Redesigning an antibody Fv against GrpE

The binder covered a surface of the target, GrpE from an Actinomycetota bacterium, that ran from a short stretch of helix across several β-strands and their adjoining loops, mixing hydrophobic side chains with charged ones.

Target sequence: MSEASDHDVDDAGDQARSAPSGDWDPEAFADSGMSESTVDEDLARERDEMRALAQRVQADFENYKKRVQRDQAEASDRGASLLVEQLLPVLDNFDLALLNLDDADDKVRKGVELVYADFVAVLERAGLERIPTDGQPFDPEVHEAVLHEPGDGDPTVVETMRSGYRLKGRVLRPAMVKVSG

Starting Fv: VH: DVQLQESGPSLVKPSQTLSLTCSVTGDSISRNPWSWIRKFPGNRLEYMGYVNFNGSSSYNPSLKSRISITRDTSKNQYYLDLNSVTTEDTATYYCANAPLAYWGQGTLVTVSA VL: DIVLTQSPATLSVTPGNSVSLSCRASQSTGEFFHWYQQKSHESPRLLIKYAYMRESGIPSRFSGSGSGTDFTLSINSVETEDFGMYFCQQPSDDTITFGGGTKLEIK

All structures and binding changes here were computed by a structure prediction model, not measured. Binder residues carry HC or LC for the heavy or light chain, and unprefixed residues belong to the target. Numbering is sequential along each chain. Each round mutated the best design so far, the incumbent, and mutations were carried forward only where stated.

Round 1. The mutations were HC S30→T/HC F53→Q/LC D93→S. HC S30 had grazed N93 and L96, and HC F53 had rested on L96 and M161. LC D93 had made a backbone hydrogen bond with H148 and a salt bridge with K178, while lying close to the like-charged E149. The set seemed to hurt predicted binding. HC T30 leaned on L96, HC Q53 hydrogen-bonded to the M161 backbone, and LC S93 kept only the backbone bond. The lost hydrophobic packing and salt bridge probably outweighed these gains.

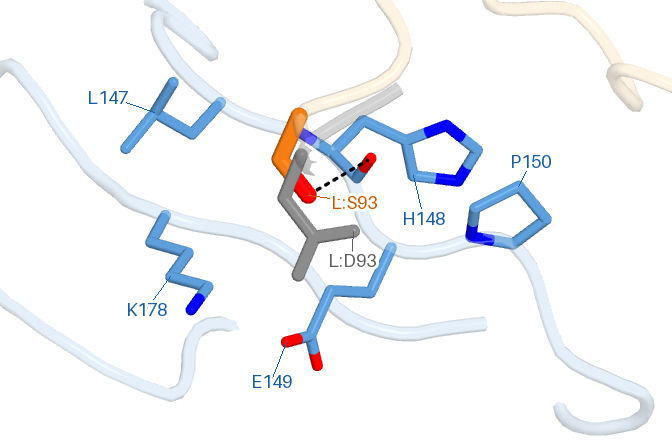
LC D93→S near target H148, E149 and K178, with the old side chain gray, the new one orange and target residues blue. Each close-up shows one of several predicted models, with close polar atoms joined by dashes; the discussion ignores those that don't recur across predictions.

Round 2. Next came HC P99→L/LC F32→V/LC P91→A. HC P99 had sat against E144, V146 and M176, LC F32 had nestled among F138, A145, H148, P155 and V179, and LC P91 had paired its backbone with that of H148. With these tried, binding dropped sharply, per the model. No reliable pose emerged, but valine was plausibly too small for the largely hydrophobic site the phenyl ring had filled.

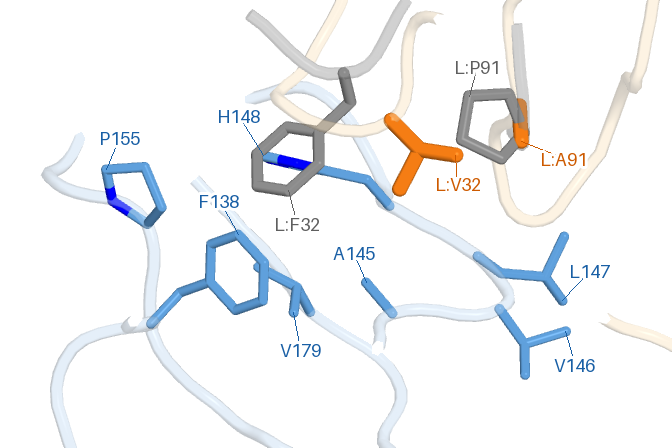
LC F32→V/LC P91→A with target F138, A145, H148, P155 and V179.

Round 3. HC R31→N/HC F53→E/LC P91→D replaced an arginine that lay on P89 and salt-bridged D92, the ring on L96 and M161, and the proline bonded to H148. The computed verdict was greatly reduced binding. The model could not place this Fv with confidence. Removing a positive charge and adding acids may have suited the already acidic target poorly.

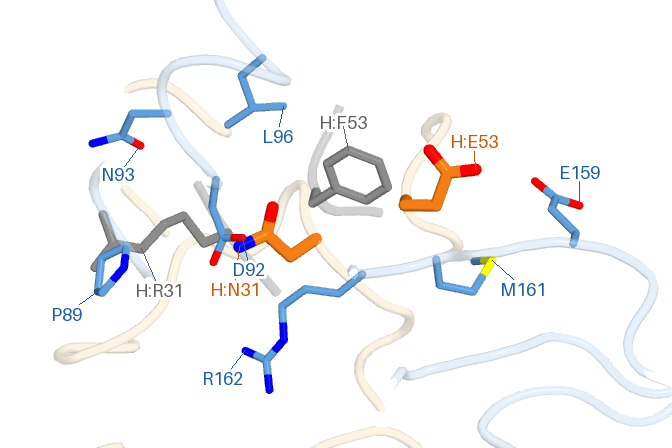
HC R31→N/HC F53→E with target P89, D92, L96, E159 and M161.

Round 4. In LC T29→S/LC Y50→H/LC Y52→F, the first and last residues had only brushed H148 and P140, respectively. LC Y50 had lain against F138, P140 and A145 and hydrogen-bonded to the A145 backbone. Computationally, the variant bound far less favorably than the incumbent. Its pose was uncertain, but the histidine was my main suspect, being shorter and more polar than tyrosine.

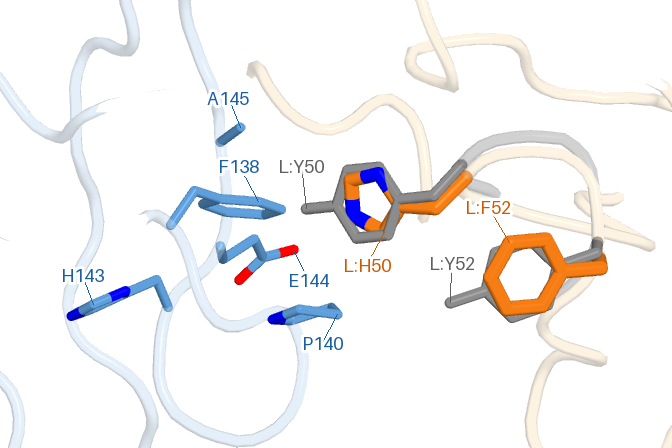
LC Y50→H/LC Y52→F with target F138, P140, E144 and A145.

Round 5. HC D27→W/LC F32→Q/LC P91→L changed an aspartate at the fringe of R162, the ring in the site around F138 and V179, and the backbone partner of H148. The combination was predicted to be strongly destabilizing for binding. There was no trustworthy complex to inspect, although a flexible, polar glutamine seemed a poor substitute for a well-packed phenylalanine.

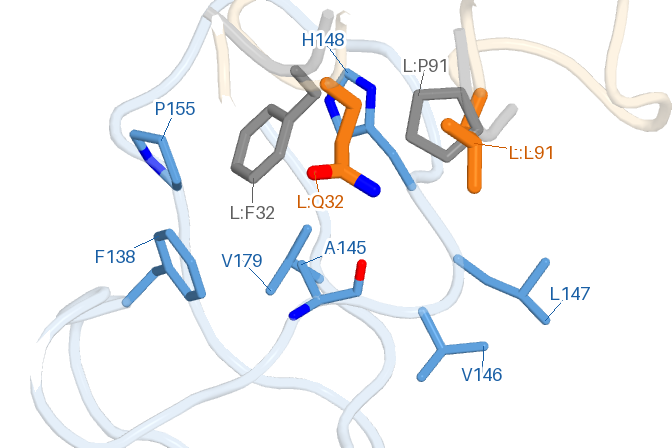
LC F32→Q/LC P91→L laid onto the earlier design's pose, with target F138, H148 and V179.

Round 6. HC R31→L/HC F53→L/LC S92→G altered the arginine on P89 and D92, the phenylalanine on L96 and M161, and a serine resting on P150. These seemed to help predicted binding, and the variant became the incumbent. HC L31 still lay on P89 and D92, without the salt bridge, HC L53 packed against R162, and LC G92 skimmed L147 and H148. The salt bridge was apparently dispensable, but the contacts did not explain the gain or single out one mutation.

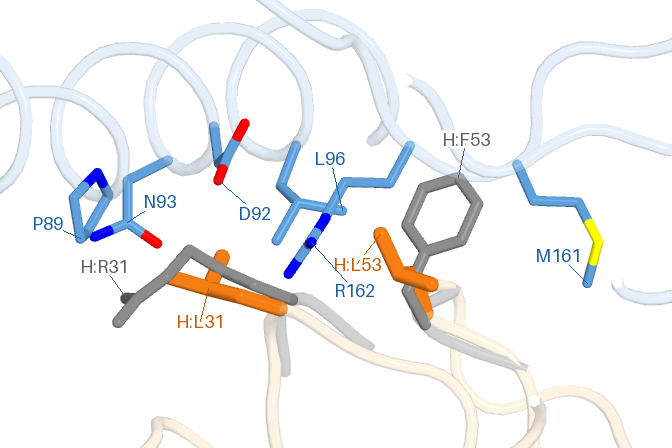
HC R31→L/HC F53→L with target P89, D92, L96, M161 and R162.

Round 7. The new incumbent received HC N32→W/LC F32→L/LC P91→A. HC N32 had hydrogen-bonded to R162, LC F32 had occupied its hydrophobic site, and LC P91 had bonded to H148. Modelled binding fell steeply, and no convincing pose remained. Leucine may have lacked the broad, flat face needed at LC 32, though the bulky tryptophan could also have been responsible.

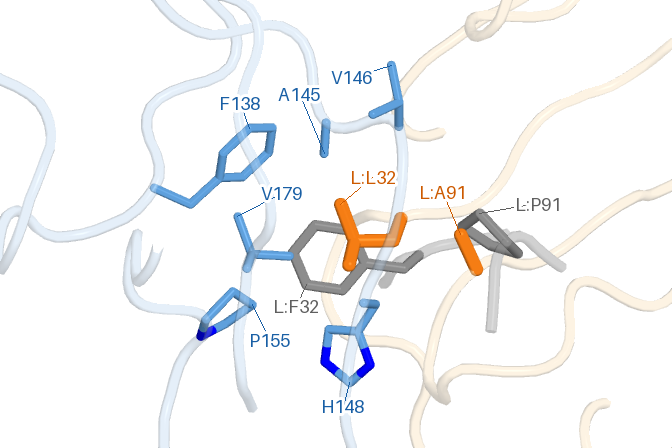
LC F32→L/LC P91→A with target F138, H148, P155 and V179.

Round 8. HC L31→Y/HC Y50→Q/HC P99→V exchanged the leucine on P89 and D92, a tyrosine covering L147 and M161, and the proline on E144, V146 and M176. The model's verdict was much weaker binding. It settled on no clear arrangement, perhaps because packing against the strands had been disturbed in two places at once.

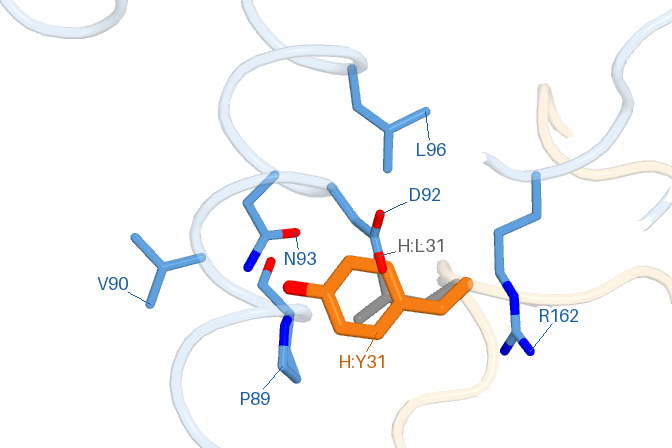
HC L31→Y laid onto the earlier design's pose, with target P89, D92, L96 and R162.

Round 9. LC T29→Y/LC G92→N/LC D93→L changed two residues in light contact with H148, plus the aspartate that paired with K178. In the calculation, this binder compared very unfavorably with the incumbent. LC Y29 grazed P150, LC L93 packed against it, and LC N92 found no lasting partner. The salt bridge disappeared, as did the backbone bonds from LC 91 and LC 93 to H148, suggesting that CDR-L3 had slipped off the strand.

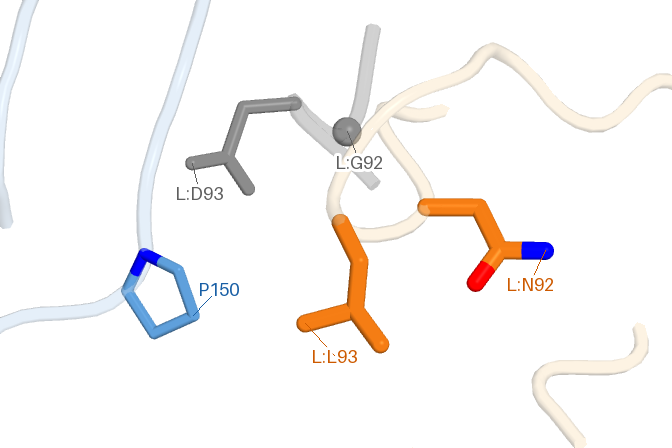
LC G92→N/LC D93→L near target P150, with the old binder laid onto the new pose.

Round 10. HC S30→W/HC P99→Y/LC Y50→V replaced the serine near N93 and L96, the proline on E144, V146 and M176, and the tyrosine on F138, P140 and A145. The prediction was a heavily destabilized complex. HC W30 hydrogen-bonded to N93 and lay on L96, HC Y99 kept the proline's partners, and LC K49 gained a salt bridge with E144. LC V50, however, reached only F138, and HC L53 left R162. Losing the tyrosine's packing and hydrogen bond was probably the larger cost.

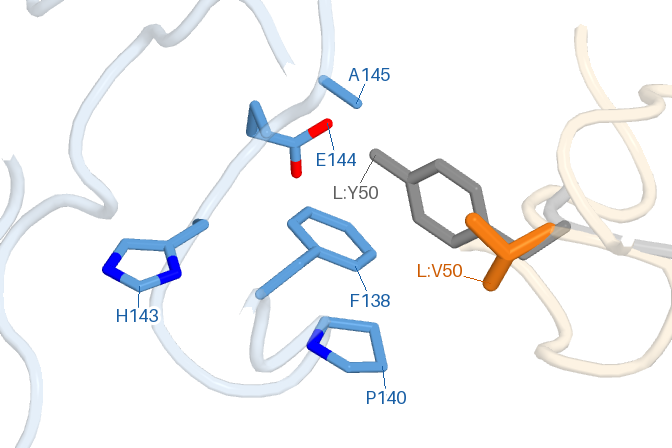
LC Y50→V with target F138, P140, E144 and A145.

Round 11. HC S58→G/HC P99→A/LC D93→S involved a serine with no persistent target contact, the same CDR-H3 proline, and the aspartate beside K178. The set appeared to hurt binding in the model. HC G58 stayed clear of the target, HC A99 touched only E144, and LC S93 kept just its backbone bond. HC L53 also lost R162, and LC I96 lost L147. The smaller side chains likely gave up useful packing along with the salt bridge.

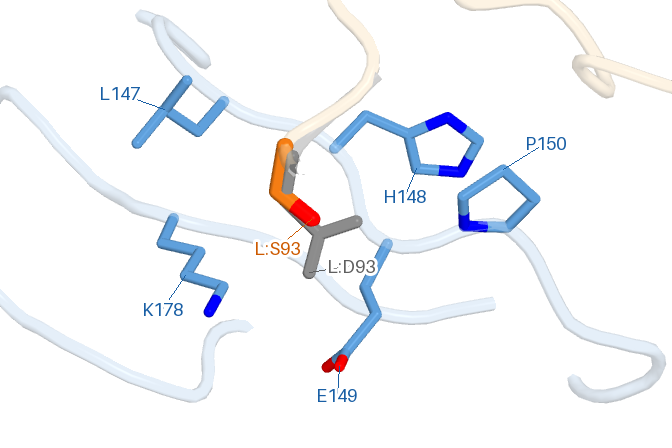
LC D93→S with target H148, E149, P150 and K178.

Round 12. HC L31→F/LC S28→Y/LC D93→I changed the leucine on P89 and D92, a serine just reaching P150, and again the partner of K178. When these were tried, predicted binding dropped. HC F31 lay on D92 and L96, and LC Y28 still only brushed P150. LC I93 kept the backbone bond and packed against E149 and K178, hinting that packing could not replace the charge pair.

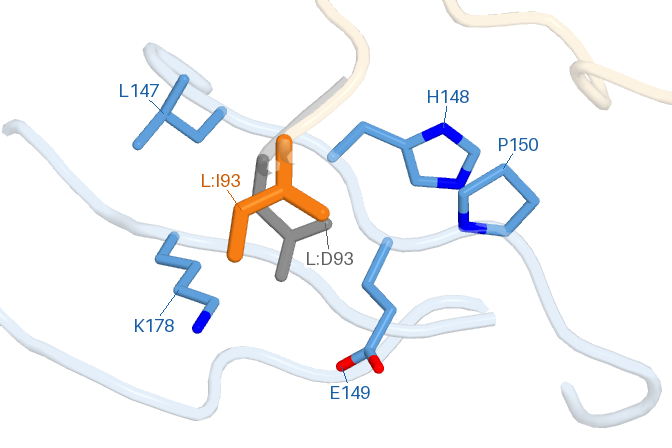
LC D93→I with target H148, E149 and K178.

Round 13. LC T29→V/LC P91→L/LC D93→E altered the threonine grazing H148, the proline bonded to it, and the salt-bridging aspartate. The predicted verdict was reduced binding. Yet LC V29 still grazed H148, LC L91 kept the backbone bond and added contact with A145, and LC E93 kept both its backbone bond and the salt bridge. The contacts offered no clear explanation.

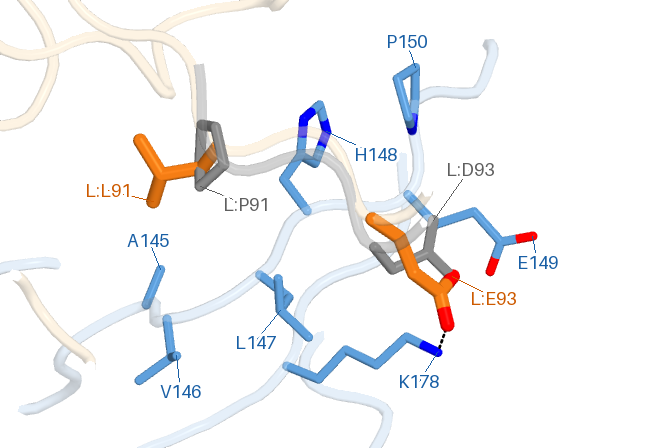
LC P91→L/LC D93→E with target A145, H148, E149 and K178.

Round 14. In HC P33→S/HC N52→S/LC F32→V, the proline had covered M161 and M176, the asparagine had skimmed M161, and the phenylalanine had filled the site around F138 and V179. Computationally, the variant bound much less well than the incumbent, with no dependable pose. This echoed round 2 with different accompanying mutations, strengthening the suspicion that the ring mattered.

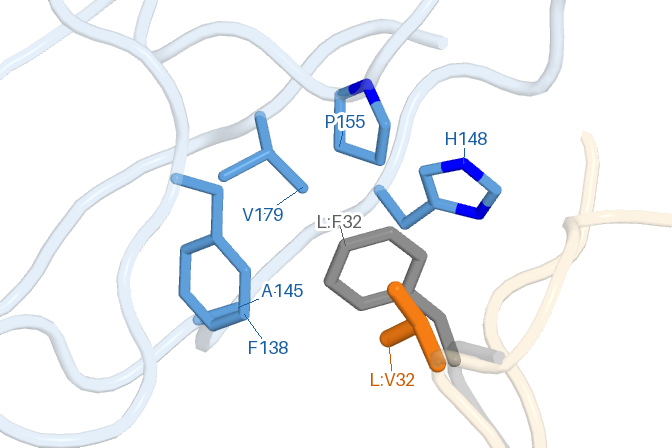
LC F32→V laid onto the earlier design's pose, with target F138, A145, H148, P155 and V179.

Round 15. HC N32→D/LC Y50→K/LC G92→Y replaced the asparagine bonded to R162, the tyrosine on F138, P140 and A145, and the glycine near L147 and H148. The changes were computed to destabilize binding severely, and the Fv's placement was unresolved. Lysine presumably could not reproduce the ring's packing, and a tyrosine at LC 92 may have crowded the strand.

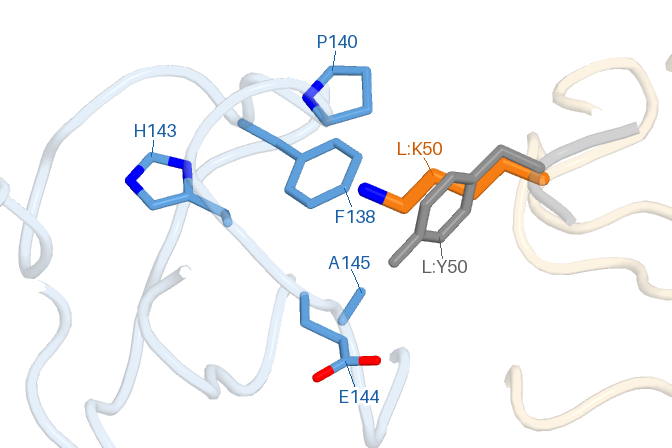
LC Y50→K laid onto the earlier design's pose, with target F138, P140, E144 and A145.

Round 16. HC A98→S/LC F32→E/LC D93→T changed an alanine at the edge of V146, the ring beside F138 and V179, and the aspartate on K178. They seemed to hurt predicted binding badly, leaving no credible pose. Placing a carboxylate among hydrophobic residues carries a high desolvation cost, which made LC E32 the likeliest cause.

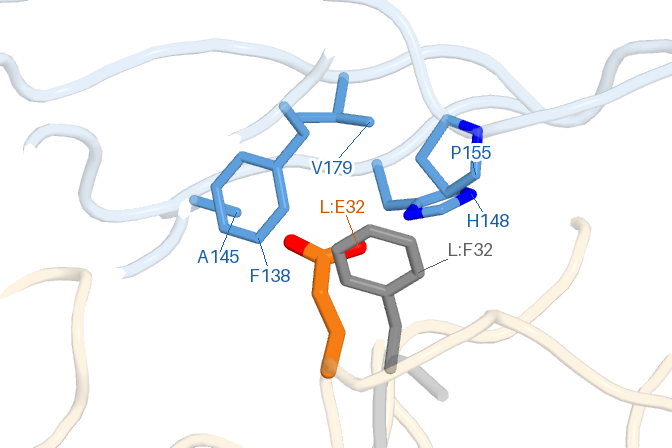
LC F32→E with target F138, A145, H148, P155 and V179.

Round 17. HC P33→L/HC S58→G/LC P91→G replaced the proline on M161 and M176, the serine without a steady partner, and the proline bonded to H148. Binding rose, per the model, and this variant became the incumbent. HC L33 packed against L147, LC G91 kept a hydrogen bond to H148, and HC G58 remained out of contact. Elsewhere, the HC L31 backbone took over from HC N32 in bonding to R162, HC L53 moved from R162 to M161, and HC A98 replaced HC P99 on V146. Removing the prolines may have let the loops settle more comfortably, though no mutation was tested alone.

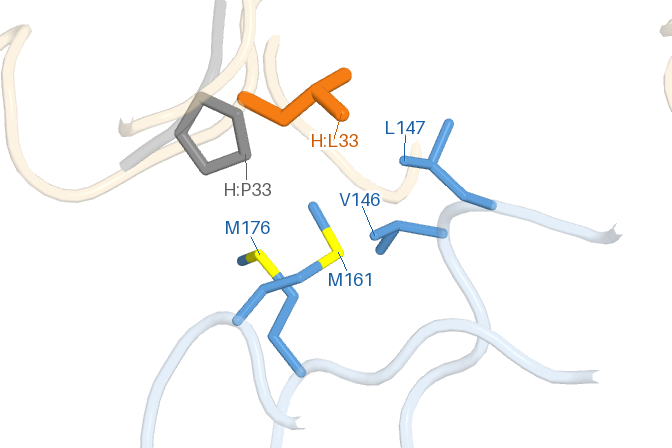
HC P33→L with target V146, L147, M161 and M176.

The best design was that of round 17, carrying HC R31→L/HC P33→L/HC F53→L/HC S58→G/LC P91→G/LC S92→G. It was predicted to bind better than the starting Fv, with a confidently modelled interface.

Final Fv: VH: DVQLQESGPSLVKPSQTLSLTCSVTGDSISLNLWSWIRKFPGNRLEYMGYVNLNGSSGYNPSLKSRISITRDTSKNQYYLDLNSVTTEDTATYYCANAPLAYWGQGTLVTVSA VL: DIVLTQSPATLSVTPGNSVSLSCRASQSTGEFFHWYQQKSHESPRLLIKYAYMRESGIPSRFSGSGSGTDFTLSINSVETEDFGMYFCQQGGDDTITFGGGTKLEIK

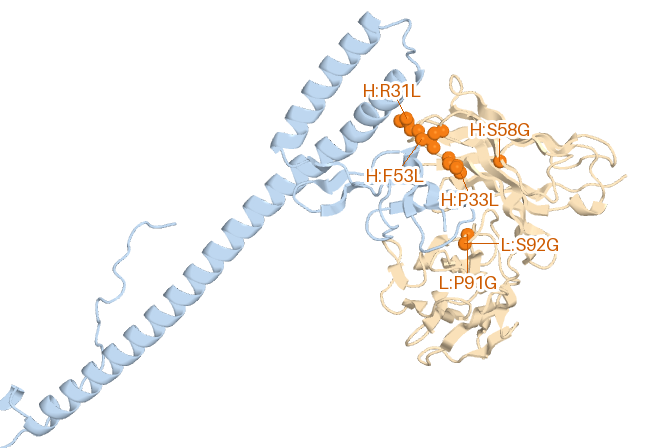
The whole final complex, with the target pale blue, the binder pale orange and side chains that differ from the start as orange spheres.

For this target, the predictions favored an interface built around two light-chain aromatics: phenylalanine at LC 32, among F138, A145, H148, P155 and V179, and tyrosine at LC 50, lying on F138 and P140 and hydrogen-bonding to E144 and the A145 backbone. LC K49 added a salt bridge to E144. They also favored CDR-L3 backbone hydrogen bonds to H148, which glycines at LC 91 and LC 92 supplied. Aspartate was the safest choice at LC 93, since every set replacing it fared worse, although it was not among the final model's clear contacts.

On the heavy chain, the predictions favored mostly nonpolar packing: leucine at HC 31 on the helix, leucine at HC 33 and tyrosine at HC 50 on L147, leucine at HC 53 on M161, and the compact HC A98 and HC P99 on V146 and E144. Because mutations always came in groups, these preferences remain inferences. The changes to avoid, by the same predictions, were smaller, more polar or charged replacements for either light-chain aromatic, polar residues at HC 53, replacement of HC P99, and anything that pulled CDR-L3 away from H148.